Client: The target is large ribosomal subunit protein uL29 from Chloroflexota: MDISEIRGLSDADLEAQLLDAKQELWKIRFDLATRQEKNYSRLPATRKRIARILTVMTERQHAAADAGSDDAAQPAPAEPQKAAS

The starting antibody Fv is: VH: QVQLQQWGAGLLKPSETLSLTCAVYGGSISKYFWSWIRQPPGKGLEWIGEIGVGGLTNYNPSLKSRVTMSVDTSKNQFSLKVSSVTAADTAVYFCARMITPFTEDDVWGKGTTVTVSS VL: QSVLTQPPSASGTPGQRVSISCSGSSSYIRYSDVWWYQQLPGTAPKLLIFGYSKRPSGVPDRFSGSKSGTSASLAISGLRSEDEADYYCAAEALLKLRYVFGTGTKVTVL

A model of the two together, with the target as the first chain:
């Protein structure tokens, strides 16, 4: 996916693409470390994909700061402490 | 259950090379990334780097010029070298297997105190 | 900045809830996983939280993590004397899948 395709994604789709690319990077690193993969060029390619996604996210973050909006990414709820059960 | 045992020289002079070894028990070294982390006295944790069996390394950029890691699969061990040490390298050094998407926990050695004399 | 900032200390009495913040740039917090470690005096760190909110097997559910924007938080509910320790957040440097540790927080149980 090139930069022009990435610029066409929604903010939610960009976050999903980032998570997917990070998982891919972990899998490539794991496969190289266990010798299940021999093509070291997959590392730079995946890093470039991540860098393109982050470039677009950073541009949108700057534009949102000028307009006063913020990214809606949410933490998981804290698990409640069980009272004496 | 995986356990880590670490050792190495604890007292160094400036300009010497720090050398530490970590042995892996209860599991294979071949399936994971292995890390070194250090903690200067009274200070926080600093990640030094990681190595996989295939020779893939990632080093902390602030230390990269002085750091070398290696794996010895025949001994199920991995090692850290830090060249040209100074008093700033005085710390407790830990080896670890840090959590990844392929594991649910991490495992740490007990630490090795390294002192670089002034 | 590449530094994850935590308050230097926090305190509570047994049974209380204590929260520890971890602040950094978007590349460290907003777009990355966050880990939390407990370090008892004289021991190696122990992982409490990964993926900003997930607990490893064996970690009590009174430890919880969350994140919002450029801040992550560890909460300790039902504070106990054995929780007196140093706590560190950690996150990956974006694009490098490496750990950067926070400045650390000493939790005191009063």
């Amino acid at each position: 996916m090139d930069i022009s395709e990435i610029r066409g994604l929604s903010d939610a789709d960009l976050e999903a693409q980032l998570l997917d690319a990070k998982q891919e990077l972990w899998k490539i690193r794991f496969d190289l470390a266990t010798r299940q993969e021999k093509n070291y060029s997959r590392l730079p390619a995946t890093r470039k994909r991540i860098a393109r996604i982050l470039t677009v996210m950073t541009e949108r973050q700057h534009a949102a700061a000028d307009a006063g909006s913020d990214d809606a990414a949410q933490p998981a709820p804290a698990e409640p402490q069980k009272a004496a059960s | 259950q995986v356990q880590l045992q670490q050792w190495g020289a604890g007292l160094l002079k400036p300009s010497e090379t720090l050398s530490l070894t970590c042995a892996v028990y209860g599991g294979s070294i071949s399936k994971y990334f292995w890390s070194w982390i250090r903690q200067p006295p009274g200070k926080g944790l600093e990640w030094i780097g990681e190595i996989g069996v295939g020779g893939l390394t990632n080093y902390n950029p602030s230390l990269k010029s002085r750091v070398t890691m290696s794996v010895d699969t025949s001994k199920n061990q991995f090692s850290l070298k830090v060249s040209s040490v100074t008093a700033a390298d005085t710390a407790v050094y830990f080896c670890a297997r840090m959590i990844t998407p392929f594991t649910e926990d991490d495992v740490w050695g007990k630490g090795t105190t390294v002192t670089v004399s002034s | 900045q590449s530094v994850l900032t935590q308050p230097p200390s926090a305190s509570g009495t047994p049974g209380q809830r204590v929260s520890i913040s971890c602040s950094g740039s978007s590349s460290y917090i907003r777009y990355s996983d966050v880990w939390w470690y407990q370090q008892l005096p004289g021991t190696a760190p122990k992982l409490l939280i990964f993926g900003y909110s997930k607990r490893p097997s064996g970690v009590p559910d009174r430890f919880s993590g969350s994140k919002s924007g450029t801040s992550a938080s560890l909460a300790i509910s039902g504070l106990r004397s054995e929780d007196e320790a140093d706590y560190y957040c950690a996150a990956e440097a974006l694009l490098k899948l490496r750990y950067v540790f926070g400045t650390g927080t000493k939790v005191t149980v009063l």

Consultant: All structures and binding effects here are computed predictions, not measurements.

Client: Numbering each chain sequentially, what is the expected effect of VH p.Thr100Asn + VL p.Ser32Val?

Consultant: Essentially none, so the parent sequence stays. VH Asn100 rests against target Trp26, as threonine does, and also reaches Phe30. VL residue 32 only grazes target Lys22 either way. The pose shifts, bringing VL Tyr99 onto target Trp26 but taking VH Leu56 off target Arg29, so gains and losses may cancel.

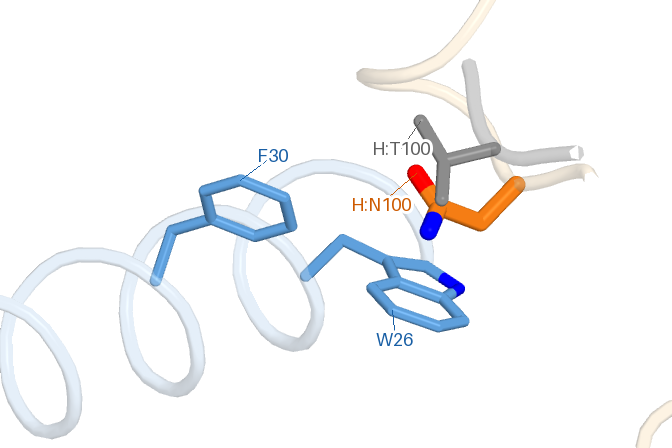
VH p.Thr100Asn beside target Trp26 and Phe30, with the old binder overlaid on the new pose, the old side chain gray, the new orange and the target blue. Each close-up shows one of several predicted models, with close polar atoms joined by dashes; a bond that most other predictions lack is treated as absent in the text.

Client: How does VH p.Asn58Glu + VL p.Ser32Tyr affect the bound state?

Consultant: Its predicted stability is about the same, and neither edit is kept. VH Glu58 trades a faint contact with target Arg29 for a salt bridge to Arg47, while VL Tyr32 finds no steady partner. In the shifted pose, VL Leu97 leaves target Leu25 and Arg29, and VL Arg98 brings a like charge near that arginine, possibly offsetting the bridge.

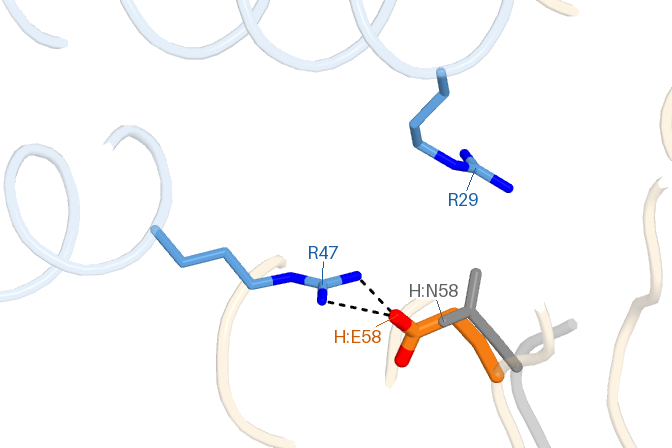
VH p.Asn58Glu with target Arg29 and Arg47.

Client: Would you keep or drop VH p.Lys31Gly + VL p.Glu92Phe?

Consultant: Keep it as the new parent sequence; predicted binding improves. VH Lys31 merely brushes the target, whereas glycine forms a backbone-to-backbone hydrogen bond with target Ala33, a bond VH Gly54 gives up. VL Glu92 hardly reaches target Trp26, but phenylalanine lies against both Trp26 and Arg29, whose flat groups suit an aromatic ring. Either edit could supply the gain.

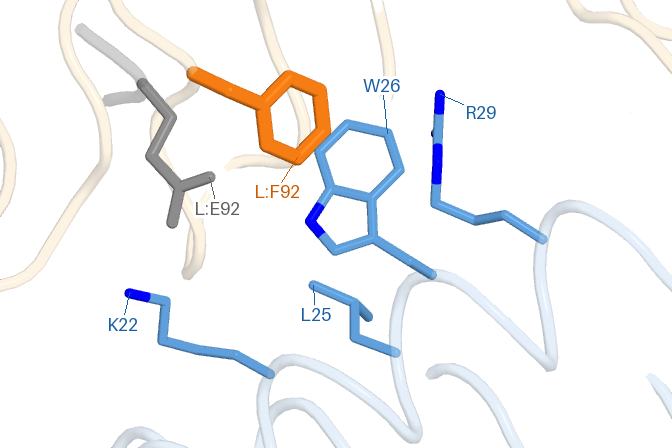
VL p.Glu92Phe among target Lys22, Leu25, Trp26 and Arg29.

Client: Is VH p.Ile29Leu + VL p.Leu97Glu predicted to strengthen or weaken binding?

Consultant: It is predicted to strengthen it, and both edits carry forward. VL Leu97 sits against target Leu25, Leu43 and Arg47. Glutamate retains the last two contacts and adds salt bridges to target Arg29 and Arg47. Matching their positive charge is the likely benefit, since VH residue 29 has no steady target contact in either form, though the edits are not separated.

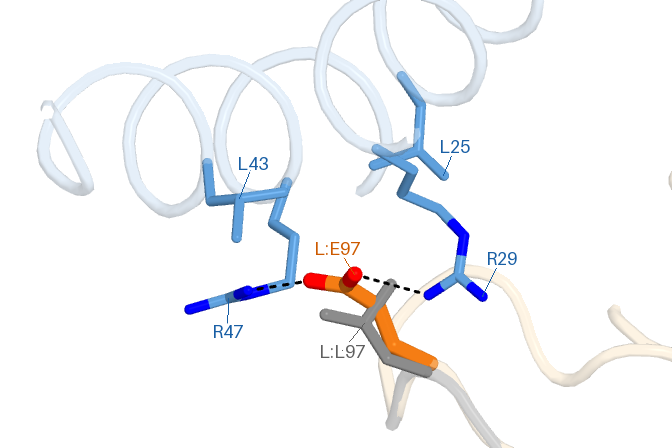
VL p.Leu97Glu with target Leu25, Arg29, Leu43 and Arg47, the old binder overlaid on the new pose.

Client: Does VH p.Ser30Tyr + VH p.Gly31Val gain affinity?

Consultant: No, predicted affinity falls, so the parent sequence stands. VH Tyr30, like serine, only skims target Ala33 and Thr34. VH Val31 loses glycine's backbone bond to target Ala33, perhaps because a branched residue restricts the loop's shape. VH Val53 and Gly54 bond to that alanine instead, apparently without compensating.

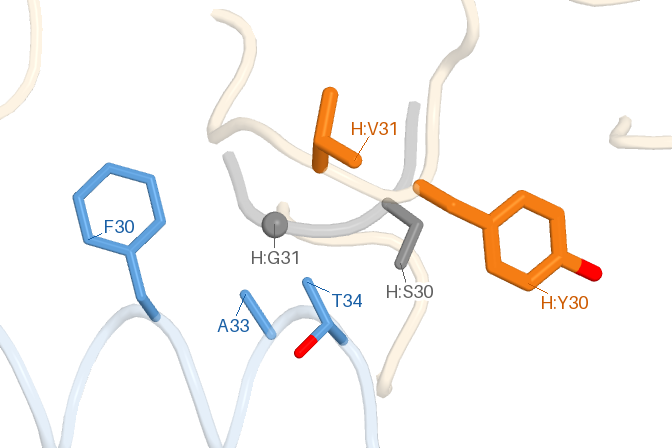
VH p.Ser30Tyr + VH p.Gly31Val near target Phe30, Ala33 and Thr34.

Client: What should I expect from VL p.Arg30Tyr + VL p.Phe92Asp?

Consultant: It is expected to diminish binding greatly and is discarded. VL residue 30 exchanges its hydrogen bond and packing with target Gln61 for contact with Pro77. VL Asp92 lacks the ring that covers target Trp26 and Arg29. The pose also moves, breaking the VH Gly31 bond to target Ala33 and the VL Glu97 bridge to target Arg29.

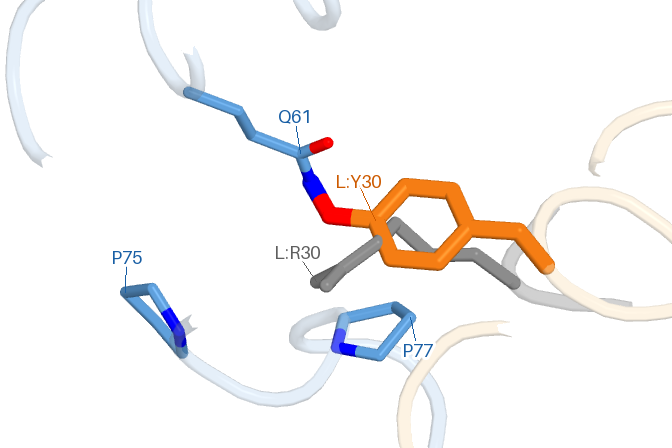
VL p.Arg30Tyr with target Gln61, Pro75 and Pro77.

Client: How would you characterise the impact of VH p.Tyr32His + VL p.Ser32Gly?

Consultant: The modelled bound state is about as stable, leaving the parent sequence in place. Before and after, VH residue 32 only brushes target Ala33, and VL residue 32 only brushes target Lys22. Such marginal side chains probably have little to lose.

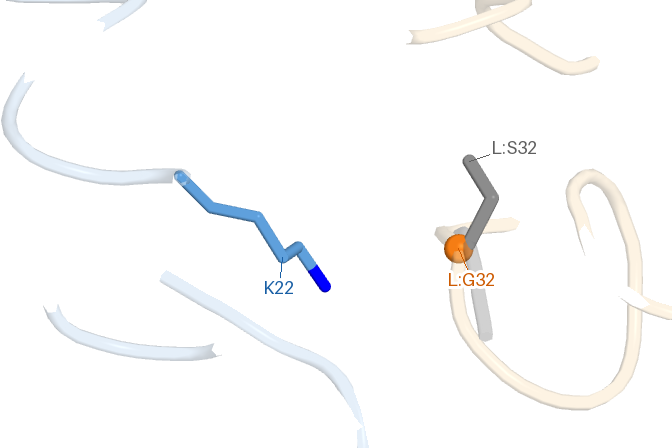
VL p.Ser32Gly beside target Lys22.

Client: Is VH p.Val53Leu + VH p.Thr103Leu one to keep or drop?

Consultant: Keep it; computed binding improves. VH Leu53 preserves valine's packing against Arg35, in a target loop, and adds a backbone hydrogen bond to it. VH residue 103 makes no lasting target contact as threonine or leucine, although an indirect contribution remains possible.

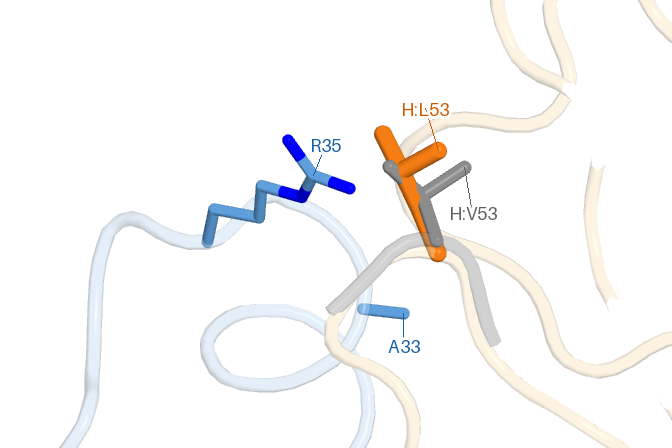
VH p.Val53Leu with target Ala33 and Arg35.

Client: Does VH p.Gly52Ala + VL p.Leu95Val strengthen or weaken binding?

Consultant: It is predicted to strengthen it and becomes the parent sequence. The added methyl of VH Ala52 turns a glancing contact with target Ala33 into packing. VL Val95 keeps leucine's contacts with target Ile50 and Ala51 and gains a backbone hydrogen bond to Arg47, perhaps because the shorter side chain lets the loop settle closer. VL Leu94 also meets target Leu25, while VH Leu53 loses its bond to target Arg35.

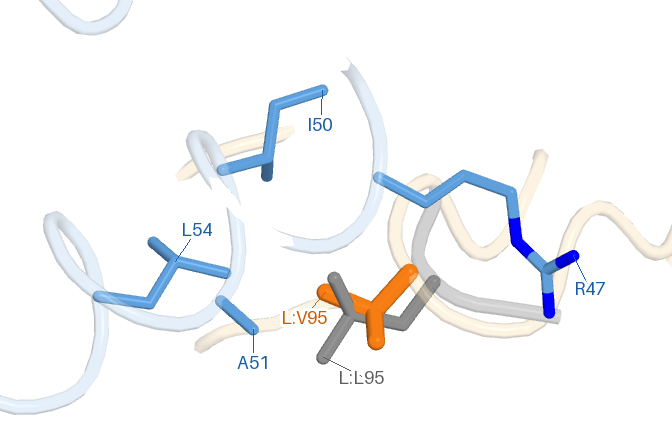
VL p.Leu95Val with target Arg47, Ile50, Ala51 and Leu54.

Client: Is VH p.Leu53Phe + VL p.Val95Pro a gain-of-affinity design?

Consultant: No, it reduces predicted affinity and is set aside. VH Phe53 leans on target Arg35, which leucine now only grazes. VL Pro95 still touches target Ile50 and Ala51, but packing replaces the hydrogen bond to Arg47. Proline's constrained backbone may disturb its neighbours, as VL Leu94 and Glu97 lose packing against target Leu25 and Arg47, respectively.

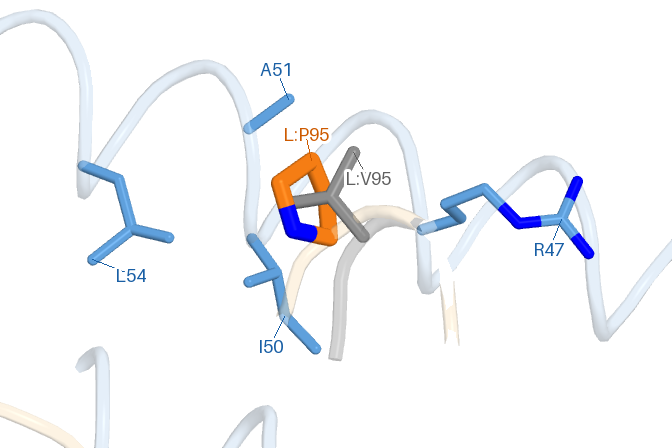
VL p.Val95Pro with target Arg47, Ile50, Ala51 and Leu54.

Client: What is the expected effect of VH p.Gly31Thr + VH p.Pro101Tyr?

Consultant: Much weaker binding is expected, so neither edit stays. VH Thr31, branched like valine, forfeits the backbone bond to target Ala33. VH Tyr101 lies against target Trp26 as proline does, so its contacts reveal no clear penalty. New contacts from VH Tyr32 to target Arg29 and Phe30 do not rescue the design.

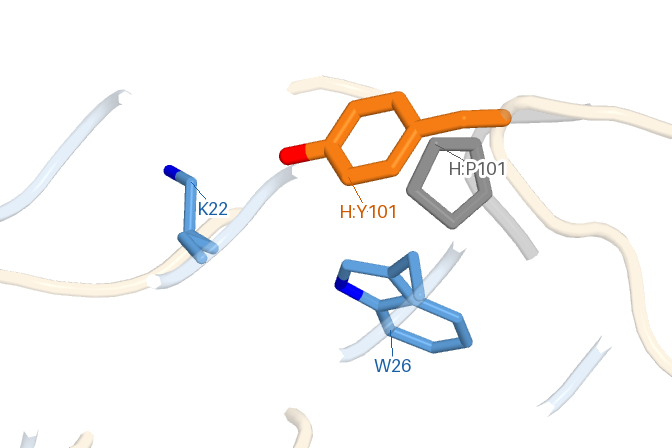
VH p.Pro101Tyr beside target Lys22 and Trp26.

Client: What does VH p.Leu53Ala + VH p.Pro101Gly do to the bound state?

Consultant: It is strongly destabilised in the prediction, and the parent sequence holds. VH Ala53 sheds already faint contacts with target Leu32 and Arg35. VH Gly101 scarcely reaches target Trp26, where proline fits snugly. Losing that nonpolar surface, and possibly loop rigidity, is a plausible cause.

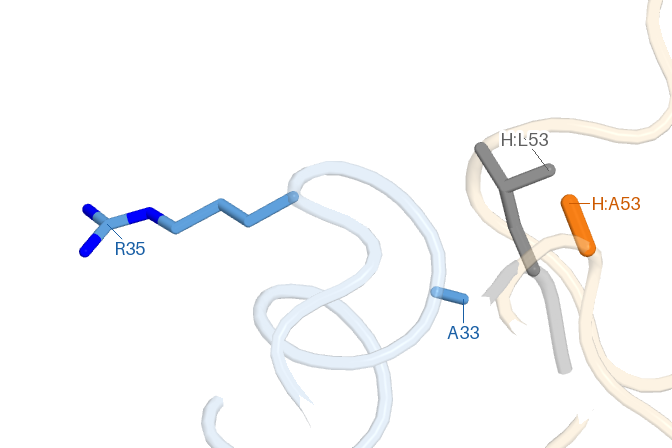
VH p.Leu53Ala with target Ala33 and Arg35.

Client: Would you keep or drop VH p.Leu53Ile + VH p.Pro101Leu?

Consultant: Either way; predicted binding hardly shifts, so the parent sequence is retained. VH Ile53 makes fuller contact than leucine, along target Ala33, Thr34 and Arg35. VH Leu101 holds target Trp26 and adds Gln23. However, VH Phe102 comes off target Phe30, which may cancel those gains.

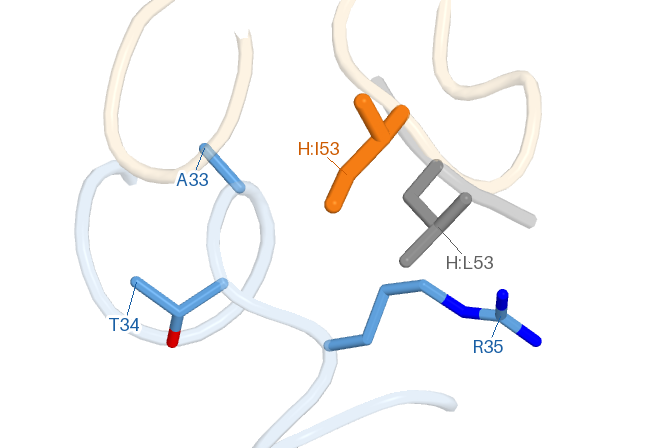
VH p.Leu53Ile with target Ala33, Thr34 and Arg35.

Client: Would VL p.Phe92His + VL p.Val95Leu strengthen or weaken binding?

Consultant: It is predicted to weaken it sharply and is dropped. The smaller, more polar VL His92 retains target Trp26 but loses Arg29. Restoring VL Leu95 preserves packing on the target helix but removes the backbone bond to Arg47. The pose shifts too, and both edits may contribute.

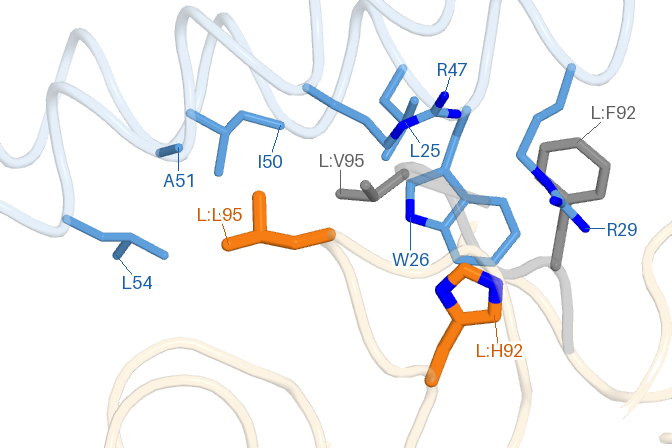
VL p.Phe92His + VL p.Val95Leu with target residues including Trp26, Arg29, Arg47 and Ile50.

Client: Does VH p.Gly31Val + VL p.Leu94Ile raise affinity?

Consultant: No, predicted affinity drops steeply, and the edits are not kept. VL Ile94 meets target Lys22, Leu25 and Ile50 just as leucine does. VH Val31 again loses the bond to target Ala33, and the pose moves. Every design replacing this glycine fares worse, which suggests it matters, although each carries a second edit.

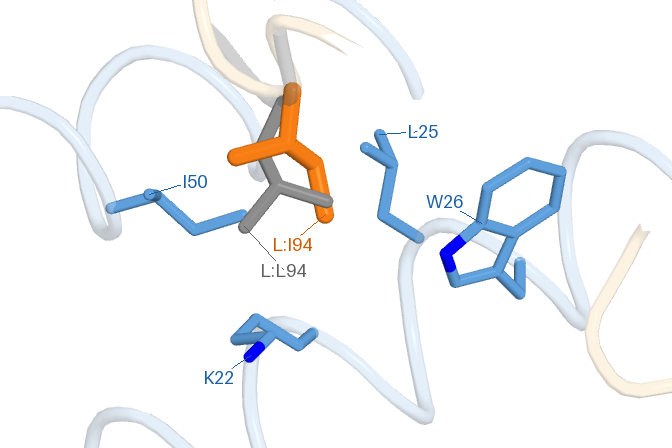
VL p.Leu94Ile with target Lys22, Leu25, Trp26 and Ile50, the old binder overlaid on the new pose.

Client: Which design is best overall?

Consultant: The one combining VH p.Ile29Leu + p.Lys31Gly + p.Gly52Ala + p.Val53Leu + p.Thr103Leu with VL p.Glu92Phe + p.Leu95Val + p.Leu97Glu. It is predicted to bind far better than the start, with a confidently modelled interface: VH: QVQLQQWGAGLLKPSETLSLTCAVYGGSLSGYFWSWIRQPPGKGLEWIGEIALGGLTNYNPSLKSRVTMSVDTSKNQFSLKVSSVTAADTAVYFCARMITPFLEDDVWGKGTTVTVSS VL: QSVLTQPPSASGTPGQRVSISCSGSSSYIRYSDVWWYQQLPGTAPKLLIFGYSKRPSGVPDRFSGSKSGTSASLAISGLRSEDEADYYCAAFALVKERYVFGTGTKVTVL

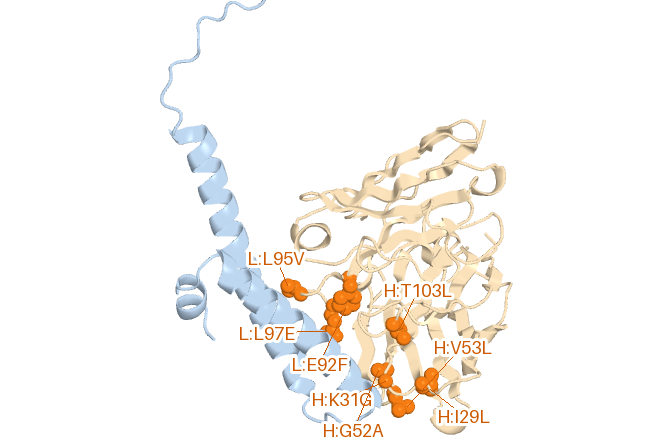
The whole final complex, with the target pale blue, the binder pale orange and side chains that differ from the start as orange spheres.

Client: What does this target want from a binder?

Consultant: The predictions favour nonpolar cover for target Trp26, from VL Phe92 and VH Pro101 and Phe102, alongside VH Thr100. They favour acidic partners for the target's arginines: VH Glu50 for Arg29, and VL Glu97 for both Arg29 and Arg47. VL Tyr31, Leu94 and the compact Val95 cover hydrophobic patches on the helices, while target Ala33 suits the small VH Gly31 and Ala52.

Position 32 in either chain appears tolerant. With the caution that the edits come in pairs, the predictions argue against branched residues at VH 31, glycine or tyrosine at VH 101, acidic or polar residues at VL 92, and proline or leucine at VL 95.